Client: The target is a protein tyrosine phosphatase from Levilactobacillus: MHQSMGTLLSTILLATSLGGLVAPPVAAQAVRRPTPIAQSATVGREIRLKSAPNVRDLGGYVNQRGQRIKPHRLIRSASLSNLSPADGRKLAKVYHLKTDVDLRTLSEQTTAPDAKIAGVRHVSDPVFLKWGKASGNLSDRVKGNGVKNMETFYRNAVLSRQGRHAYRTLFLILLKTPRKDAVLWHCSAGKDRAGMGTMLILSALDVSRRTINRDYLLSNRYLAAKNAVTLSQDRRNGDTATQLANAKAQAGVRMAFLNAAYRAIDHHYGSVQRYLHRGLGLTSAQLTRLQKAYLTPAKH

The starting design is an 80-residue minibinder: MTIYGKLDIVAYSGSPVLEEVAYLIGRRLRAIGPKNLTEEDLEEIKKEVEKEVKKESDKKRLERFYKNNMEEILELAKKA

Modelled complex:
């Protein structure tokens, strides 16, 4: 799997009908999405909101035992700070959202509070309390290498006491949520902190690593328009060549980033399953209750 | 677009100086309410950030940001 990059390359290579000899497909990155084919191939349906990007219902994913995640229960998202009242009502009424879990730093929450949604409780649950060395210095794009900074960010999100506390809190909220209600978790772009939370939740529901990684990479599709605007603004605001290179490296998601979390977990805990137990303190009974609450029964 | 959606975009830019500006504006909005935000408030915040900025490139970025965004921020705050 080498798909990650290349807005310009995707246009040229996707336009060719490979002729009768099929070379390995070139993955599109940062391209405008979706097409009807891309939507029909996606499990975990996009929630199309005019006022928030990268919003997805994880319902419909099939786990390794053939069980399916219940729709309208598990929602990942980018920030809700720009959310319109109409989109808020859609989340609350159509998707039965009751709890908004905000994984952003305290300063991000102060800067751009989530929109209020009637009947929905906002929960502050920061993976990092503040930006700094622990978060890989992501707010300072002049330092170091953008890819390495993201790898440090992912490693420390899953290893730090604060990150483990935040992801444990997310699981405890899921365990307390009535079966008719949904939980949404988000960060700024919904790709990294929320993506790692999604990886942990899907692992706990016994979804395959292949499916988890595919869902993770969908953020590139759903953020393409926002990322193009952000990079254009960075150029207009006078970013140096180094700053733009780091911004490009950090604008999407890559398996190198998620693999940094996997490697950190494997090294310190042995497996994601052991991390759920020893890192997040979730008991086997809690994980069984989670599966019962969020999966359809196995079909015989 | 809401004022908070705009500040979220500015903070997401990955520039520490612009992140600090967005944070201070957000804090001011909480203290005084968005509809009470003035050009003088934004200039106060600019001066506060300038005291901490050491790099010339960051000073130029701050100046460019204000030139490009001050009117929009004030308009969005009035709509809040």
């Amino acid at each position: 799997m080498h798909q990650s990059m290349g807005t310009l390359l995707s246009t040229i290579l996707l336009a060719t009908s490979l002729g009768g000899l099929v070379a390995p497909p070139v993955a599109a990155q940062a391209v405008r999405r979706p097409t009807p084919i891309a939507q029909s191939a996606t499990v975990g349906r996009e929630i199309r909101l005019k006022s928030a990007p990268n919003v997805r219902d994880l319902g419909g994913y099939v786990n390794q035992r053939g069980q399916r995640i219940k729709p309208h229960r598990l929602i990942r998202s980018a920030s809700l700070s720009n959310l319109s009242p109409a989109d808020g009502r859609k989340l609350a009424k159509v998707y039965h959202l009751k709890t908004d879990v905000d994984l952003r730093t305290l300063s991000e929450q102060t800067t751009a509070p989530d929109a209020k949604i009637a009947g929905v409780r906002h929960v502050s649950d920061p993976v990092f309390l503040k930006w700094g060395k622990a978060s890989g210095n992501l707010s300072d794009r002049v330092k170091g290498n953008g890819v390495k900074n993201m790898e440090t960010f992912y490693r420390n999100a899953v290893l730090s006491r604060q990150g483990r506390h935040a992801y444990r809190t997310l699981f405890l909220i899921l365990l307390k949520t009535p079966r008719k209600d949904a939980v949404l978790w988000h960060c700024s772009a919904g790709k990294d902190r929320a993506g790692m939370g999604t990886m942990l939740i899907l692992s706990a529901l016994d979804v395959s690593r292949r499916t988890i990684n595919r869902d993770y990479l969908l953020s590139n599709r759903y953020l393409a328009a926002k990322n193009a605007v952000t990079l254009s603004q960075d150029r207009r605001n006078g970013d140096t060549a180094t700053q733009l290179a780091n911004a490009k490296a950090q604008a999407g998601v890559r398996m190198a980033f998620l693999n940094a979390a996997y490697r950190a977990i494997d090294h310190h805990y042995g497996s994601v399953q052991r991390y759920l137990h020893r890192g997040l303190g979730l008991t086997s009974a809690q994980l069984t209750r989670l599966q019962k609450a969020y999966l359809t029964p196995a079909k015989h | 677009m809401t004022i908070y959606g705009k500040l979220d975009i500015v903070a997401y830019s990955g520039s520490p100086v612009l992140e600090e500006v967005a944070y201070l504006i957000g804090r001011r909005l909480r203290a005084i309410g968005p509809k009470n935000l003035t050009e003088e408030d934004l200039e106060e915040i600019k001066k506060e950030v300038e005291k901490e900025v050491k790099k010339e490139s960051d000073k130029k970025r701050l100046e460019r940001f204000y030139k490009n965004n001050m009117e929009e921020i004030l308009e969005l705050a009035k709509k809040a």

How does it sit?

Consultant: All structures and outcomes here are computed, not measured. Binder Thr2 hydrogen-bonds to target Ser81 and Asn82. In the binder's first helix, Tyr4 and Asp8 lie against target Ala112, and Tyr12 against target Ser188. Its second helix sets Tyr23 against target Ser107 and Thr110, while Arg61 on its fourth forms a salt bridge with target Asp239. This design is our first baseline.

Client: Imagine editing the binder's tyrosine 23 to glutamine and asparagine 69 to glutamine. How would affinity compare?

Consultant: Predicted affinity is far lower, with no reliable placement. Losing the ring against target Ser107 and Thr110 may matter most, since binder Asn69 only grazes the target.

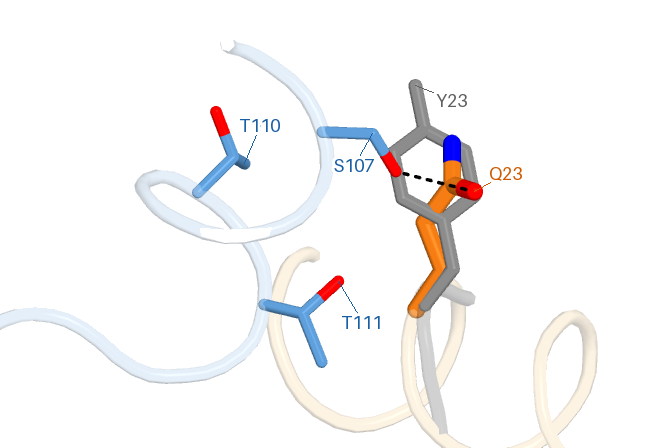
Tyrosine 23 to glutamine near target Ser107 and Thr110, with the old side chain gray, the new orange and target residues blue. Here and below, any dashes link polar atoms that lie close in one sampled model; the discussion ignores those that don't recur across predictions.

Client: Does the variant with alanine 11 to arginine and leucine 18 to methionine bind more strongly?

Consultant: No, it is predicted to bind more weakly. The original residues brush target Thr111 and Asn237, respectively. The new pose is uncertain, so contacts cannot explain the loss.

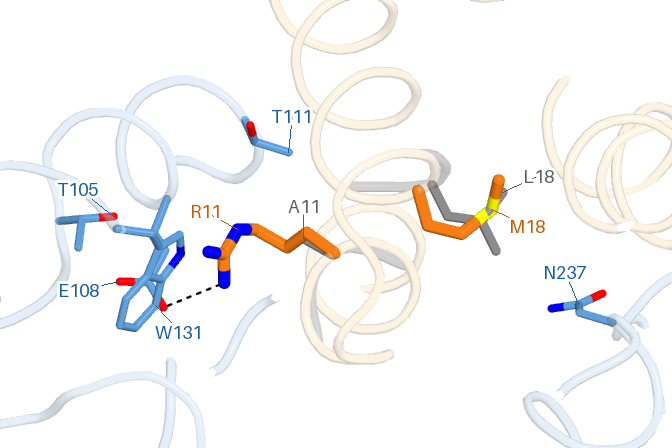
Alanine 11 to arginine and leucine 18 to methionine, with target Thr111 and Asn237.

Client: How do aspartate 8 to leucine and arginine 30 to glutamine affect the bound state?

Consultant: The modelled complex is greatly destabilised, with no clear pose. Binder Asp8 rests on target Ala112 and binder Arg30 skims target Thr110, so either charged side chain could matter.

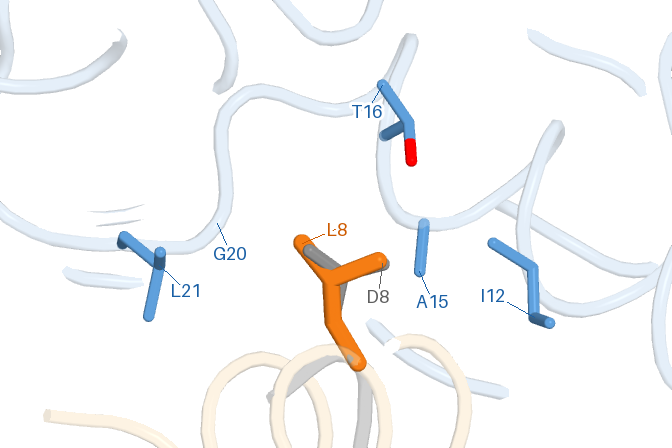
Aspartate 8 to leucine, with the old binder overlaid on the new pose, and target Ile12 and Thr16.

Client: What about affinity with alanine 11 to tyrosine and serine 57 to glutamate?

Consultant: Predicted affinity is higher, making this the baseline. Binder Tyr11 hydrogen-bonds to target Ser107 and Trp131 and nestles against target Glu108 and Thr111, plausibly filling space alanine leaves empty. Binder Glu57 makes only glancing contact, though it may contribute. The pose shifts, costing binder Asp8 its packing and binder Glu19 its bond to target Trp131.

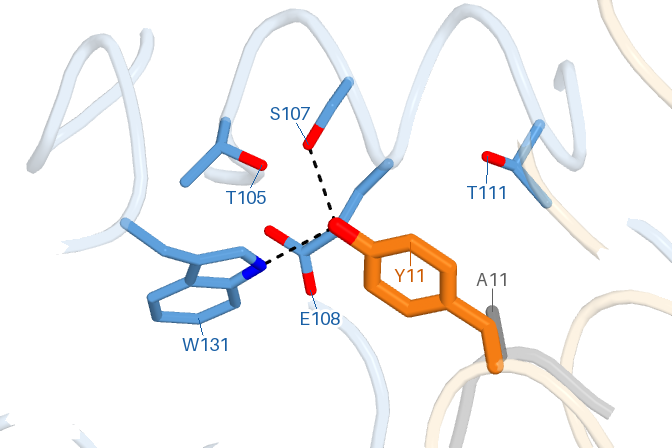
Alanine 11 to tyrosine, with target Ser107, Glu108 and Trp131.

Client: Do tyrosine 11 to glutamate and arginine 64 to alanine strengthen binding?

Consultant: No, predicted binding weakens. Binder Glu11 still bonds to target Trp131 but probably repels nearby target Glu108, which binder Tyr12 stops contacting. Binder Ala64 also loses arginine's hydrogen bond to the target's Asn237 backbone.

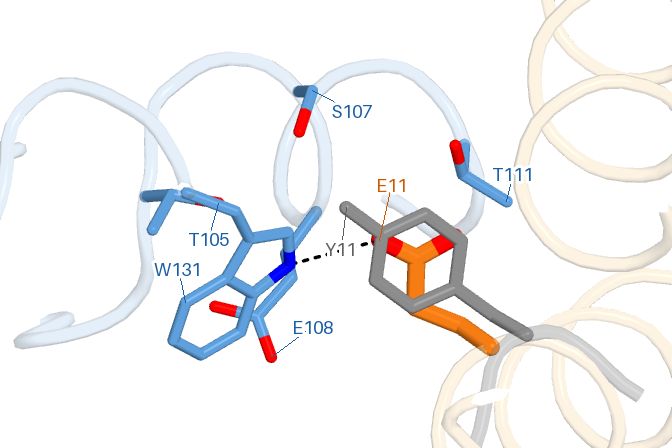
Tyrosine 11 to glutamate, with target Glu108 and Trp131.

Client: What is the impact of lysine 6 to serine and glycine 14 to tryptophan?

Consultant: The computed bound state is destabilised. Trp14, in a binder loop, reaches target Arg141 and Ala247, but the pose shifts, and binder positions 6 and 61 lose hydrogen bonds to target Gln233 and Gln243, respectively. The extra packing apparently fails to compensate.

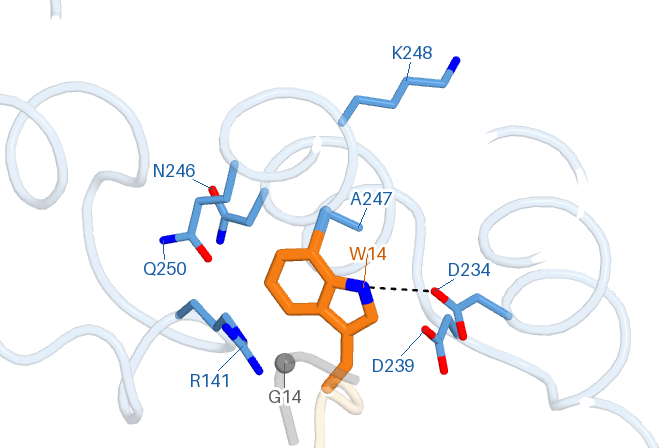
Glycine 14 to tryptophan, with target Arg141 and Ala247.

Client: Suppose we change methionine 1 to histidine and serine 13 to glutamate. How does affinity compare?

Consultant: It is expected to be far lower, with no dependable pose. Binder Met1 hardly meets the target, and binder Ser13 bonds to target Arg141 through its backbone, so the cause is unclear.

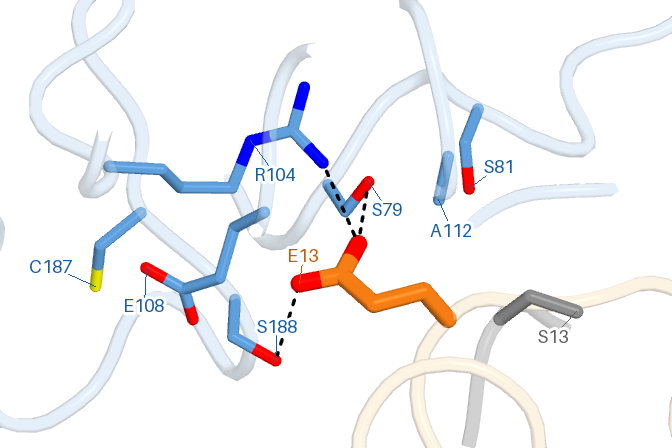
Serine 13 to glutamate, with the old binder overlaid on the new pose, and target Arg104 and Glu108.

Client: Is binding stronger with tyrosine 11 to isoleucine and arginine 64 to tyrosine?

Consultant: No, it is predicted to be much weaker, and the placement is unresolved. Isoleucine cannot make tyrosine's hydrogen bonds to target Ser107 and Trp131, and losing arginine's hold on target Asn237 may also hurt.

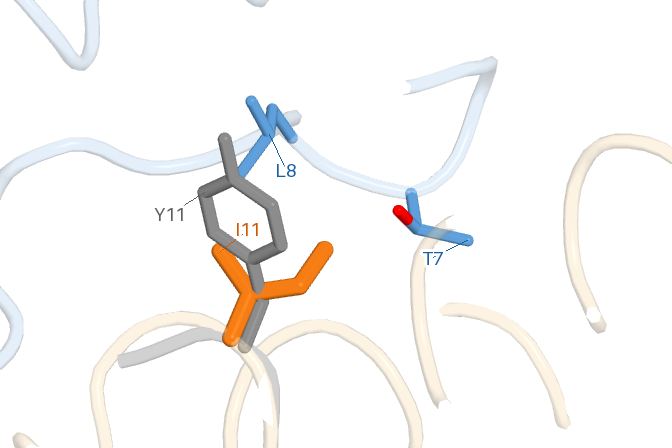
Tyrosine 11 to isoleucine, with the old binder overlaid on the new pose, and target Thr7 and Leu8.

Client: How does the complex respond to tyrosine 4 to arginine and leucine 18 to valine?

Consultant: It is strongly destabilised in the prediction, without a settled pose. Binder Tyr4 covers target Ser81, Ala112 and Pro113, a patch that may prefer a ring to a charge. Shortening binder Leu18 could also cost its contact with target Asn237.

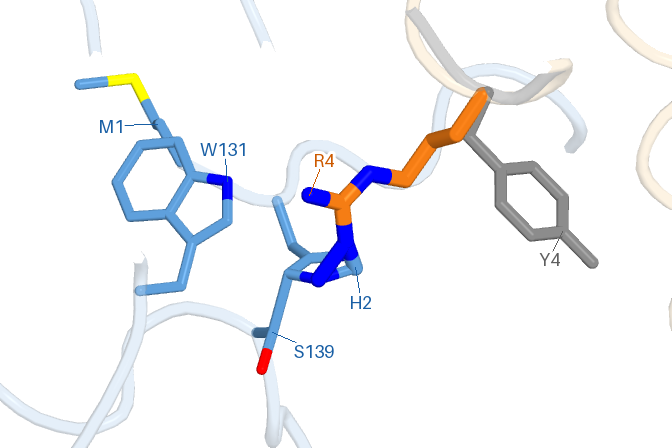
Tyrosine 4 to arginine, with the old binder overlaid on the new pose, and target Trp131 and Ser139.

Client: Picture glycine 5 to alanine with isoleucine 9 to arginine. Where does affinity land?

Consultant: Predicted affinity falls below the baseline's. Binder position 9 still touches target Gln233. Binder Ala5 presses on target Asn82 while binder Thr2 loses its bond to target Ser81, suggesting crowding.

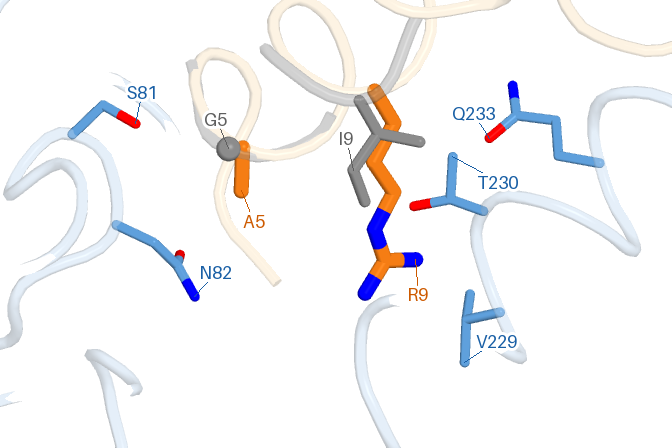
Glycine 5 to alanine and isoleucine 9 to arginine, with target Ser81, Asn82 and Gln233.

Client: Do tyrosine 4 to leucine and arginine 64 to tyrosine tighten binding?

Consultant: No, computed binding is far weaker, with no trustworthy pose. Leucine may cover target Ala112 and Pro113 less well than a flat ring, but binder Tyr64 also appears in an earlier large loss.

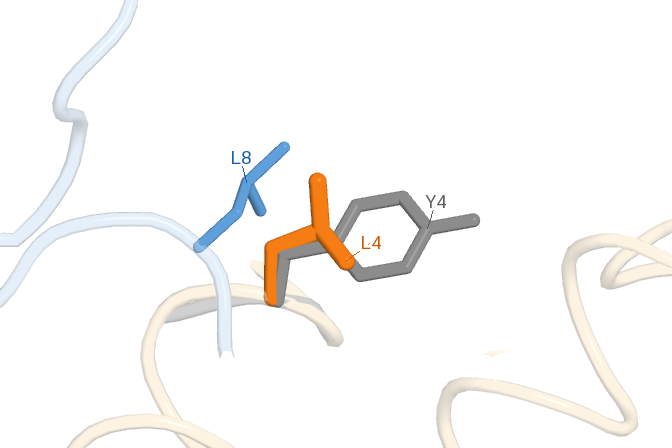
Tyrosine 4 to leucine, with the old binder overlaid on the new pose, and target Leu8.

Client: How would you characterise glycine 5 to serine with tyrosine 12 to leucine?

Consultant: The modelled bound state is greatly destabilised, its geometry uncertain. Leucine lacks the hydroxyl that binder Tyr12 offers target Glu108, and serine might crowd target Ser81 and Asn82.

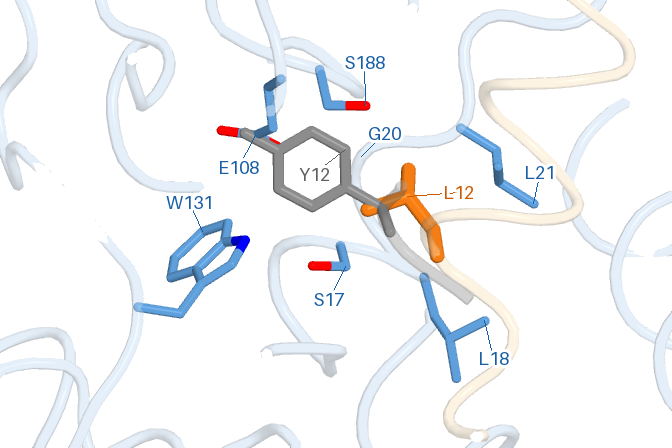
Tyrosine 12 to leucine, with target Glu108 and Ser188.

Client: How would affinity compare after arginine 61 to glutamate and phenylalanine 65 to leucine?

Consultant: It is predicted to be far lower, with no convincing placement. Reversing the charge probably turns the salt bridge with target Asp239 into repulsion. Binder Phe65 scarcely reaches the target but might support the fold.

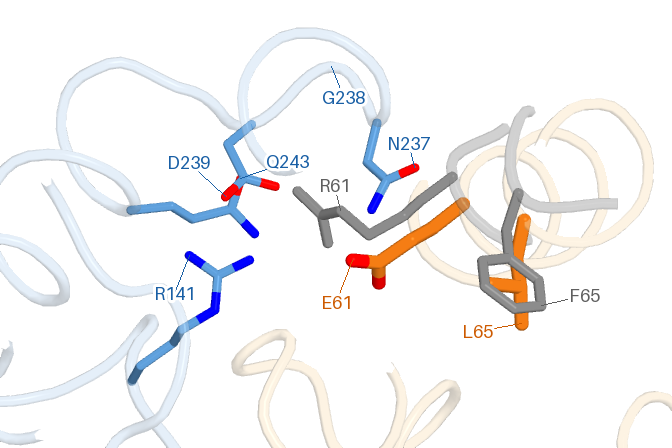
Arginine 61 to glutamate and phenylalanine 65 to leucine, with target Asn237, Asp239 and Gln243.

Client: Does the variant with tyrosine 11 to asparagine and arginine 27 to lysine bind more strongly?

Consultant: Yes, it is predicted to, and it becomes the baseline. The pose shifts, and binder Tyr12 trades target Glu108 for Ala189. Binder Asn11 keeps only target Thr111, and binder Lys27 eases off target Thr110. These contacts do not explain the gain.

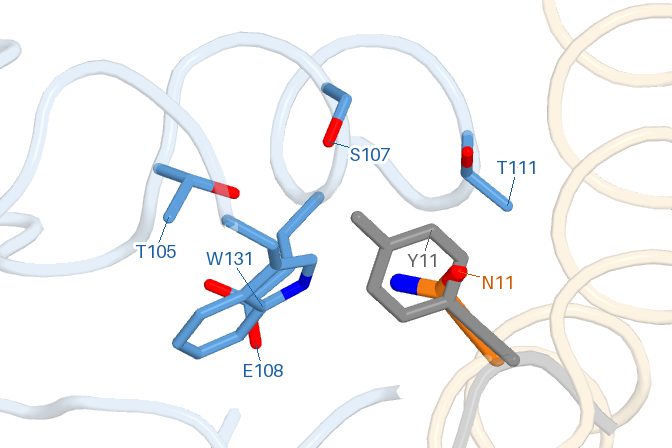
Tyrosine 11 to asparagine, with target Ser107, Thr111 and Trp131.

Client: What do asparagine 11 to tyrosine and asparagine 69 to tyrosine do to the bound state?

Consultant: They stabilise it in the prediction, giving a new baseline. As the pose shifts, binder Tyr11 regains its bonds to target Ser107 and Trp131 and joins binder Tyr12 against target Leu138. That hydrophobic packing may outweigh the hydrogen bonds lost at binder positions 13 and 69. Binder Tyr69 makes no lasting contact but could help indirectly.

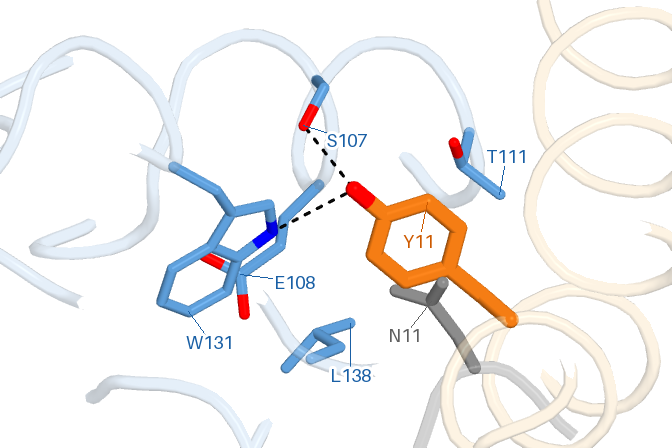
Asparagine 11 to tyrosine, with target Ser107, Trp131 and Leu138.

Client: Imagine threonine 2 to glutamate with tyrosine 12 to asparagine. How does affinity compare?

Consultant: Predicted affinity is far lower. Binder Glu2 loses threonine's side-chain bonds to target Ser81 and Asn82. Binder Asn12 bonds to target Arg141 and Ser188 but gives up target Glu108 and Leu138, apparently a poor trade.

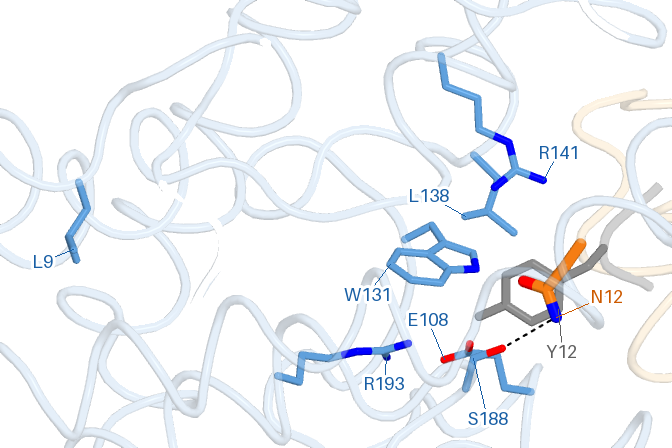
Tyrosine 12 to asparagine, with target Glu108, Leu138, Arg141 and Ser188.

Client: Which design ranks best overall?

Consultant: The one carrying alanine 11 to tyrosine, arginine 27 to lysine, serine 57 to glutamate and asparagine 69 to tyrosine. It has a confidently modelled interface and far better predicted binding than the start: MTIYGKLDIVYYSGSPVLEEVAYLIGKRLRAIGPKNLTEEDLEEIKKEVEKEVKKEEDKKRLERFYKNYMEEILELAKKA

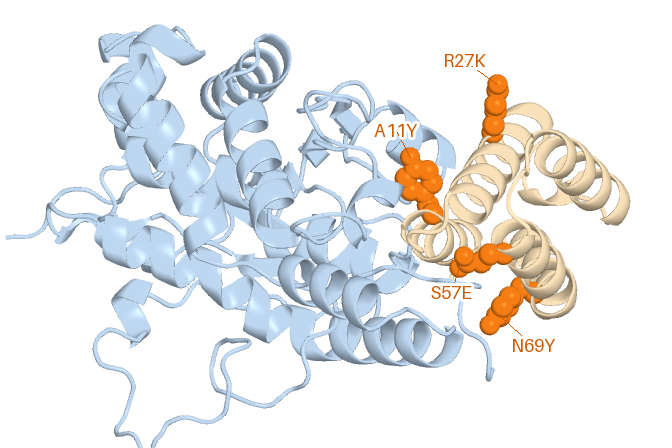
The final complex, with the target pale blue, the binder pale orange and side chains differing from the start as orange spheres.

Client: What does this target want from a binder?

Consultant: The edits come in pairs, so individual roles are inferred. The predictions favor tyrosines on the binder's first two helices: Tyr4 against target Ala112 and Pro113, Tyr12 against target Glu108 and Leu138, and Tyr23 against target Ser107 and Thr110. Binder Tyr11 adds packing and hydrogen bonds, though asparagine there also features in an improved variant.

They also favor the binder's small, hydrogen-bonding Thr2 and compact Gly5 beside target Ser81 and Asn82, and its positive Arg61 facing target Asp239. They argue against acidic residues facing target Glu108 or Asp239, and against swapping those tyrosine rings for aliphatic side chains.